Biochemist: The target is the uncharacterized Saccharomyces cerevisiae protein YOR238W: MDEKVELILVPCHSIWKSSSHPSDNSVNLGQLPEYWHLAPFQYEGNDHLAFIKHGLTAIKLLLQRFDTATVIFSGSQTKKEAGAISEAQSYYFLFEKLIRYVMSNDNIDVPNFDNELRLLLKEVKNLLSSQNVNVDELFYGGSITTEEFSLDSFDNLIYSIYRFEEVNKKFPQKITIIGFAFKMPRFISCHAKAIDYPQSNITYIGIDPKPANYNQTQLSKYYDDLVQMEDKNALSLFSSDWYATKDRLLTKKRSRNPFNRTAPYAQNIFCKENGKRIEGIEDDEEYFETKIKCKMPWSSPRQ

The starting nanobody, numbered sequentially rather than by an antibody scheme, is: QLQLVESGGGLVQAGGSLRLSCTASGSDYAMGWFRQGPGKEREFVASISWSGGSTYYADSVKGRFTISRDNAKNTLYLQMNSLKSEDTAVYYCAAGEWYSDMSYDYWGKGTRVTVSS

Structural biologist: All the structures and binding outcomes we discuss are computed, not measured.

Biochemist: How do E97Q and M102L together affect affinity?

Structural biologist: Predicted affinity probably decreases, so the starting design remains the parent sequence. Binder Glu97 originally forms a salt bridge with target Lys252, while binder Met102 rests against target Thr78, Ser255 and Arg256. Losing the charge may matter, but the mutant cannot be placed reliably, so its contacts are unknown.

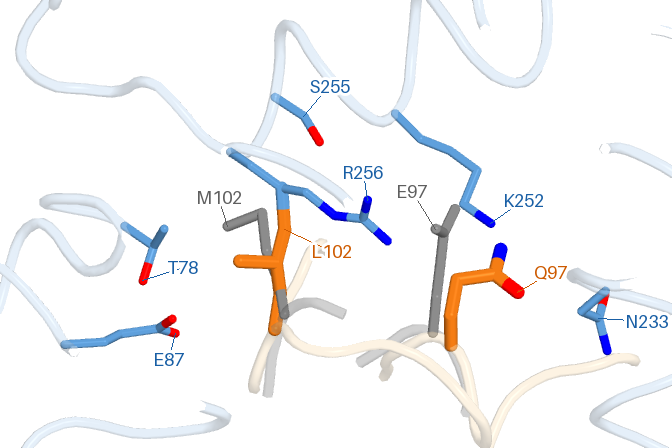
E97Q and M102L, with old side chains gray, new ones orange, and target residues including Lys252 and Arg256 blue. The close-ups each come from a single predicted structure, whose polar contacts are dashed; the text counts only contacts that most of the models share.

Biochemist: Before I order A95R with M102L, does the pair hurt binding?

Structural biologist: Yes, predicted binding suffers slightly, and neither edit is kept. Binder position 95 makes no lasting contact either way. Binder Leu102 keeps target Arg256 but trades Thr78 and Ser255 for Lys252. The contacts don't clearly explain the decline.

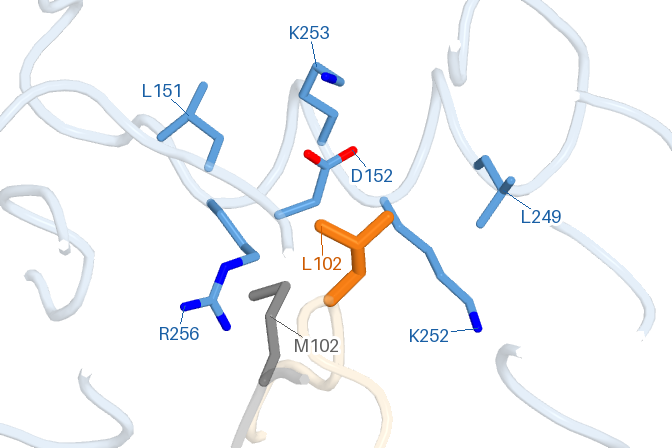
M102L near target Lys252 and Arg256, with the old binder superimposed on the new pose.

Biochemist: What affinity change is expected for S47Y with M102L?

Structural biologist: None to speak of, so the parent sequence stands. Binder Tyr47 loses serine's hydrogen bond to the target's Pro40 backbone, but reaches Phe41 and hydrogen-bonds to Glu44. Meanwhile, binder Leu102 has no stable partner, and binder Ala30 leaves target Phe41. Gains and losses may cancel.

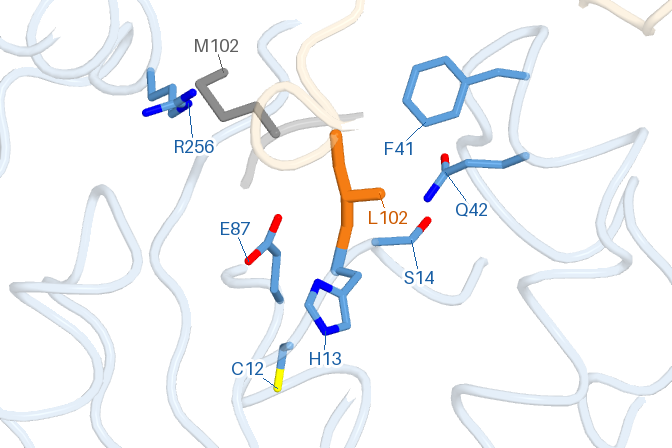
M102L with target residues including His13, Phe41 and Arg256.

Biochemist: Is the binder improved by M102F alone?

Structural biologist: It appears not; predicted binding is about the same, and methionine stays. The ring keeps target Arg256 and exchanges Thr78 and Ser255 for Asp152, Leu249 and Lys252. That suggests room for different hydrophobic shapes, with no reward for extra bulk.

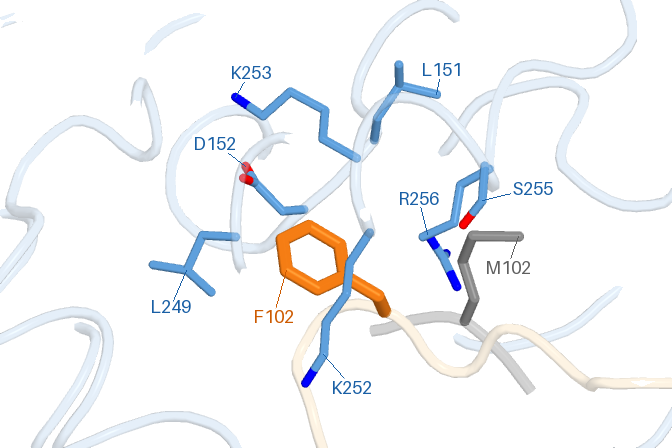
M102F among target Asp152, Leu249, Lys252 and Arg256.

Biochemist: Is binding worse or better with Y56W and M102L?

Structural biologist: Neither; it is predicted to be essentially unchanged, so both are set aside. Binder Tyr56 touches target Tyr43 and Glu44, whereas the larger tryptophan touches only Tyr43. Binder Leu102 lies against target Leu151, Asp152 and Arg256.

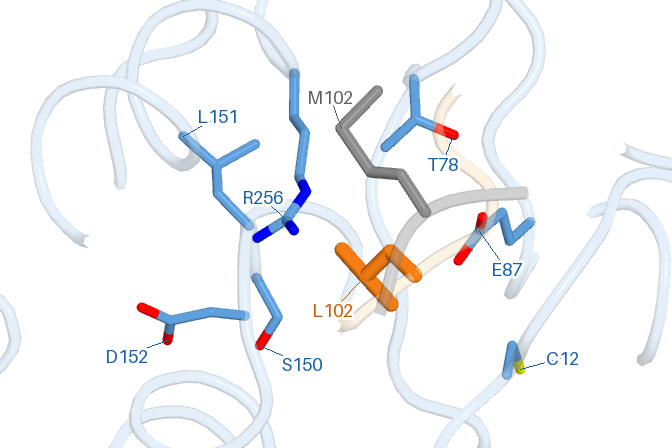
M102L beside target Leu151, Asp152 and Arg256.

Biochemist: What effect does S54Q with M102L have on affinity?

Structural biologist: Predicted affinity increases slightly, and this mutant becomes the parent sequence. Binder Ser54 only grazes target Glu44 and Asp225, while the longer glutamine settles against Glu44. Binder Leu102 exchanges methionine's partners for a hydrophobic contact with target Leu151. Either edit could contribute.

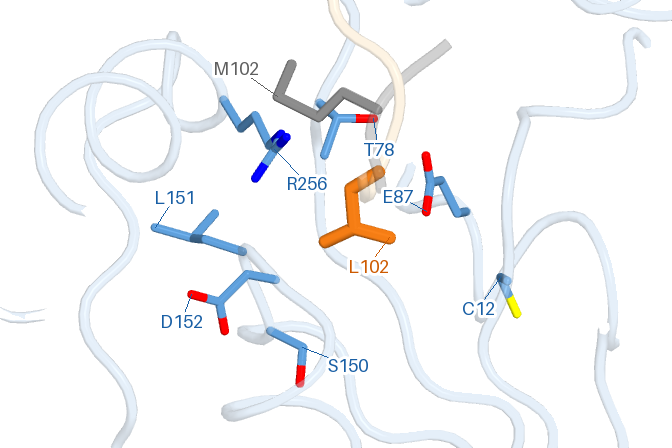
M102L near target Thr78, Leu151 and Arg256.

Biochemist: Would G26T with Q54S hurt binding?

Structural biologist: Yes, slightly, in the prediction, so neither is adopted. Binder position 26 has no persistent contact before or after. The restored binder Ser54 hydrogen-bonds to target Glu44 in place of glutamine's packing, but I can't separate the effects of the edits.

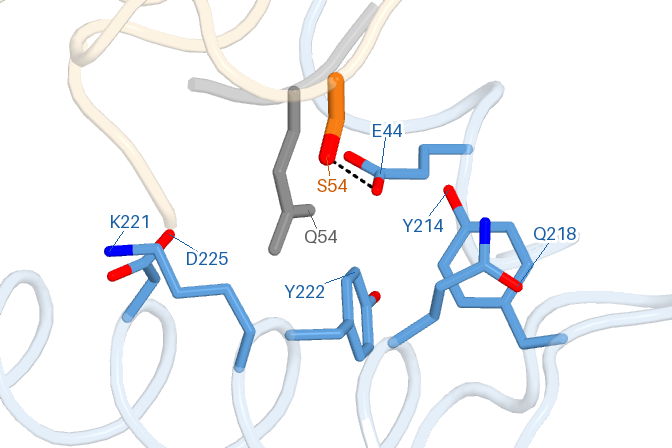
Q54S near target Glu44, Tyr214 and Asp225.

Biochemist: What change should I expect from Q54S with Y106S?

Structural biologist: A slight decrease in computed affinity, leaving the parent sequence in place. Binder Ser54 hydrogen-bonds to target Glu44 and Tyr214. However, shortening binder Tyr106 removes a glancing contact with target Ser255, and binder Tyr104 comes away from target Arg256. The lost aromatic packing may outweigh the new hydrogen bonds.

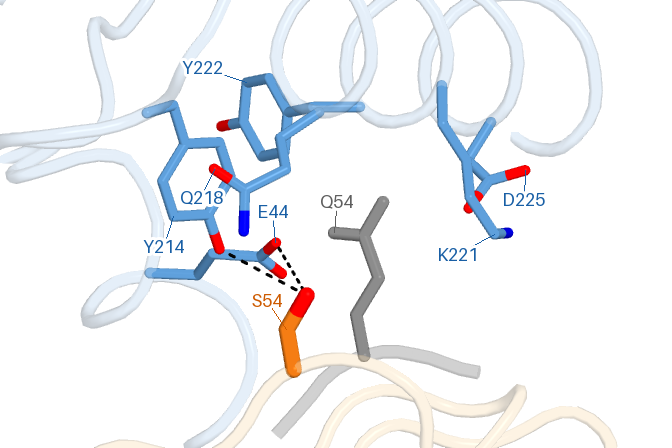
Q54S with target Glu44 and Tyr214.

Biochemist: Do Q54S and Y104E improve the binder?

Structural biologist: Apparently not; modelled binding hardly changes, and neither is retained. Binder Ser54 again hydrogen-bonds to target Glu44. Binder Tyr104 lies against target Ser255 and Arg256, which glutamate only brushes. A negative charge near that arginine might offset the lost packing, though no salt bridge appears.

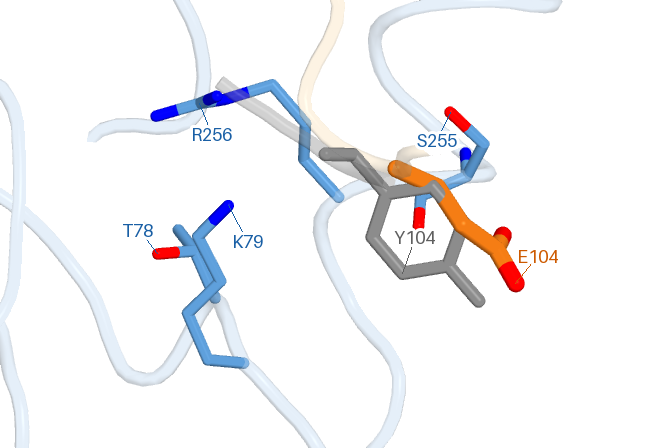
Y104E beside target Ser255 and Arg256.

Biochemist: Is binding better or worse with S27D and Q54S?

Structural biologist: Worse, by prediction, so we keep the parent sequence. Binder position 27 has no stable partner in either form, and binder Ser54 touches target Glu44 as glutamine does. These contacts leave the loss unexplained.

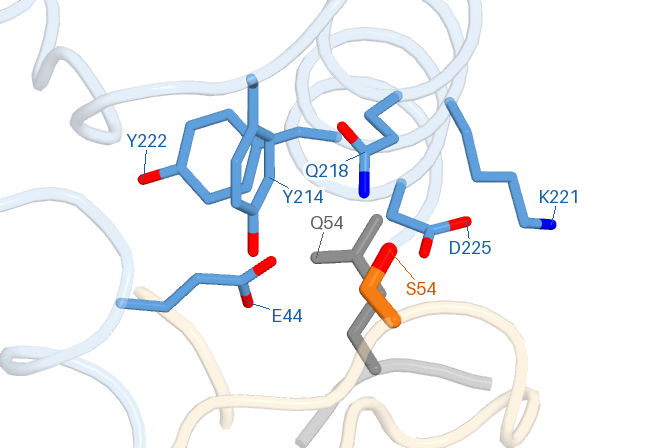
Q54S with target Glu44, Lys221 and Asp225.

Biochemist: Assess the effect of S49H with Q54R.

Structural biologist: Predicted affinity increases, and both edits enter the parent sequence. Binder Ser49 has no steady partner, but His49 hydrogen-bonds to target Asp225. Binder Arg54 keeps the packing on target Glu44, adds Tyr214, and forms salt bridges with Glu44 and Asp225.

A long, positive side chain and a hydrogen-bonding neighbor plausibly suit this acidic patch. The gain belongs to the pair, and comes despite the like charge of nearby target Lys221 and the loss of binder Tyr56's contact with target Glu44.

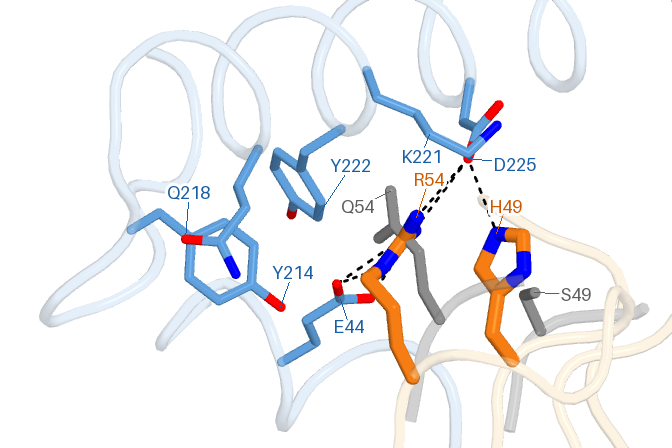
S49H and Q54R among target Glu44, Tyr214, Lys221 and Asp225.

Biochemist: Before A30V, H49S and R54S go on the order sheet together, do they hurt?

Structural biologist: Yes, predicted binding suffers, and they are dropped. Binder Val30 adds target Pro40 to alanine's contact with Phe41. But binder Ser49 loses the bond to target Asp225, and binder Ser54 offers a hydrogen bond to target Glu44 instead of salt bridges. The extra packing seems unable to compensate.

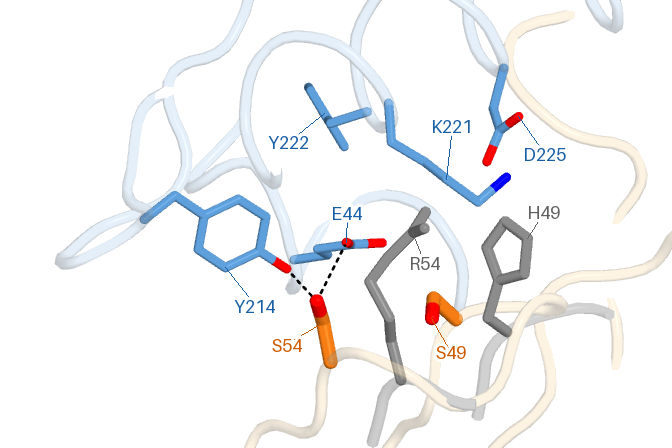
H49S and R54S near target Glu44 and Asp225.

Biochemist: What is expected when H49S and R54S come with Y106H?

Structural biologist: Probably a decrease in predicted affinity, so the parent sequence holds. Binder position 106 has no lasting contact with either ring. Binder Ser49 disengages, and Ser54 merely skims target Glu44 and Asp225. New backbone hydrogen bonds elsewhere apparently don't replace the hold on those acids.

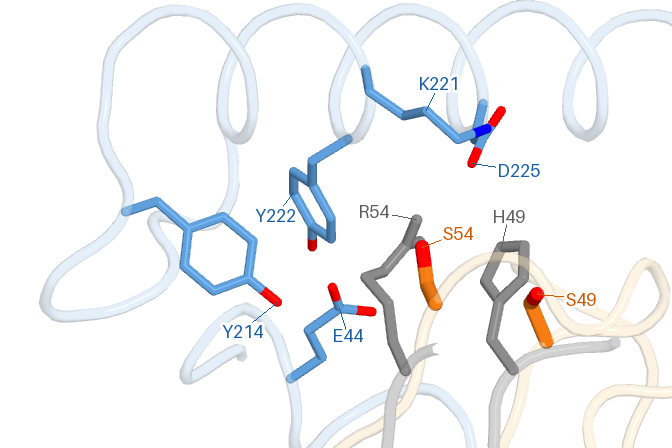
H49S and R54S with target Glu44, Tyr214 and Asp225.

Biochemist: Is the binder improved by S27T with H49S and R54S?

Structural biologist: It appears not; computed binding worsens, and none is carried forward. Binder Thr27, like serine, finds no steady partner. Binder Ser54 hydrogen-bonds to target Glu44, but the salt bridges and histidine's bond to target Asp225 disappear. Removing binder His49 and Arg54 is common to these three mutants, which supports their joint importance.

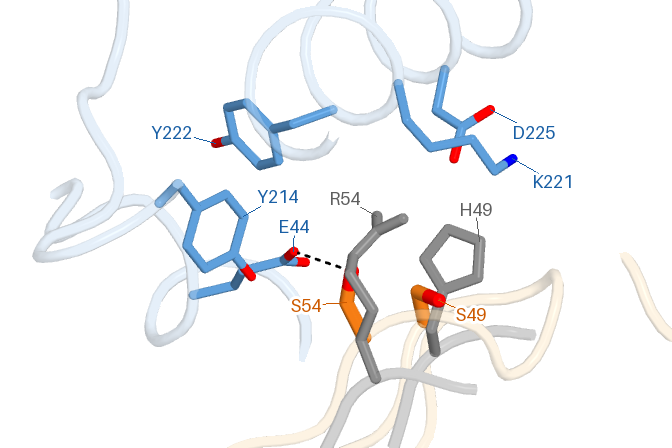
H49S and R54S beside target Glu44, Lys221 and Asp225.

Biochemist: Is binding worse or better with W98P?

Structural biologist: Better, the prediction says, and the edit joins the parent sequence. Binder Pro98 keeps tryptophan's contacts with target Phe41 and Met229 and its backbone hydrogen bond to target Asn233. It gives up target Leu226, while binder Tyr99 loses target Asp47. The contacts alone don't explain the gain; proline may stiffen the loop in a suitable shape.

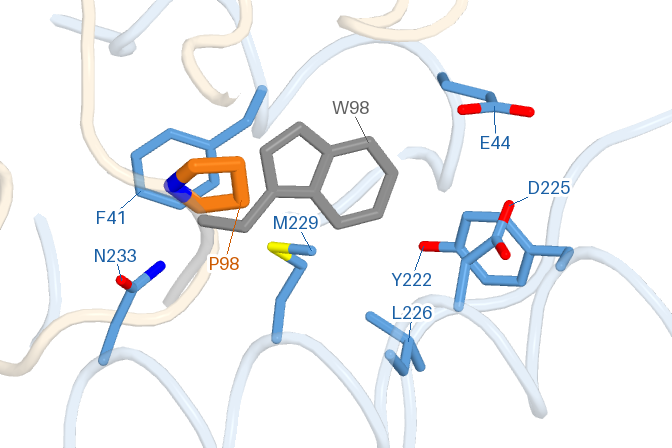
W98P among target Phe41, Leu226, Met229 and Asn233.

Biochemist: Which design is best overall?

Structural biologist: The one carrying S49H, S54R, W98P and M102L. Its predicted binding is far better than the starting design's, with moderate confidence in the interface.

Its sequence is: QLQLVESGGGLVQAGGSLRLSCTASGSDYAMGWFRQGPGKEREFVASIHWSGGRTYYADSVKGRFTISRDNAKNTLYLQMNSLKSEDTAVYYCAAGEPYSDLSYDYWGKGTRVTVSS

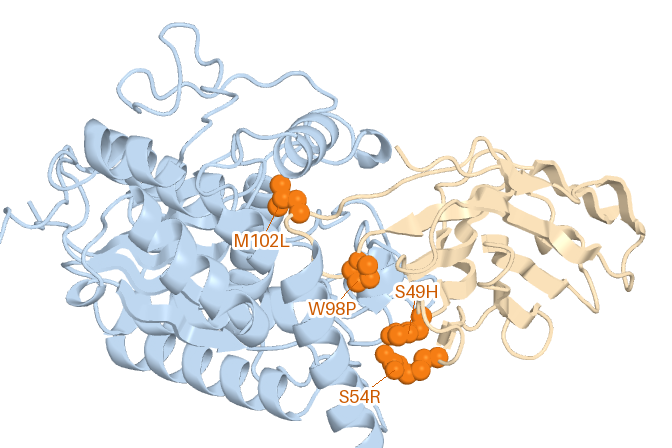
The final complex, with the target pale blue, the binder pale orange and side chains that differ from the start as orange spheres.

Biochemist: What does this target want from a binder?

Structural biologist: The predictions favor binder His49 and Arg54 together, offering hydrogen bonding and positive charge to target Glu44 and Asp225. They also favor proline over tryptophan at binder position 98, against target Phe41 and Met229. Binder position 102 accommodates methionine, leucine or phenylalanine, with no clear individual winner.

The remaining modelled interface is less tested. Binder Phe34, Phe44 and Tyr56 put aromatic rings against target Tyr43, while binder Trp50 and Tyr99 cover target Met229. Binder acids meet target bases: Asp28 with Lys232, Glu97 with Arg248 and Lys252, Asp101 with Arg186, and Asp105 with Lys79.

The predictions discourage returning binder positions 49 and 54 to serine and, more tentatively, neutralizing Glu97. Mutants with larger aromatics at binder positions 47, 56 or 102 show no predicted gain, and those with edits at the noncontacting positions 26, 27 or 95 fare slightly or plainly worse, though always alongside other edits.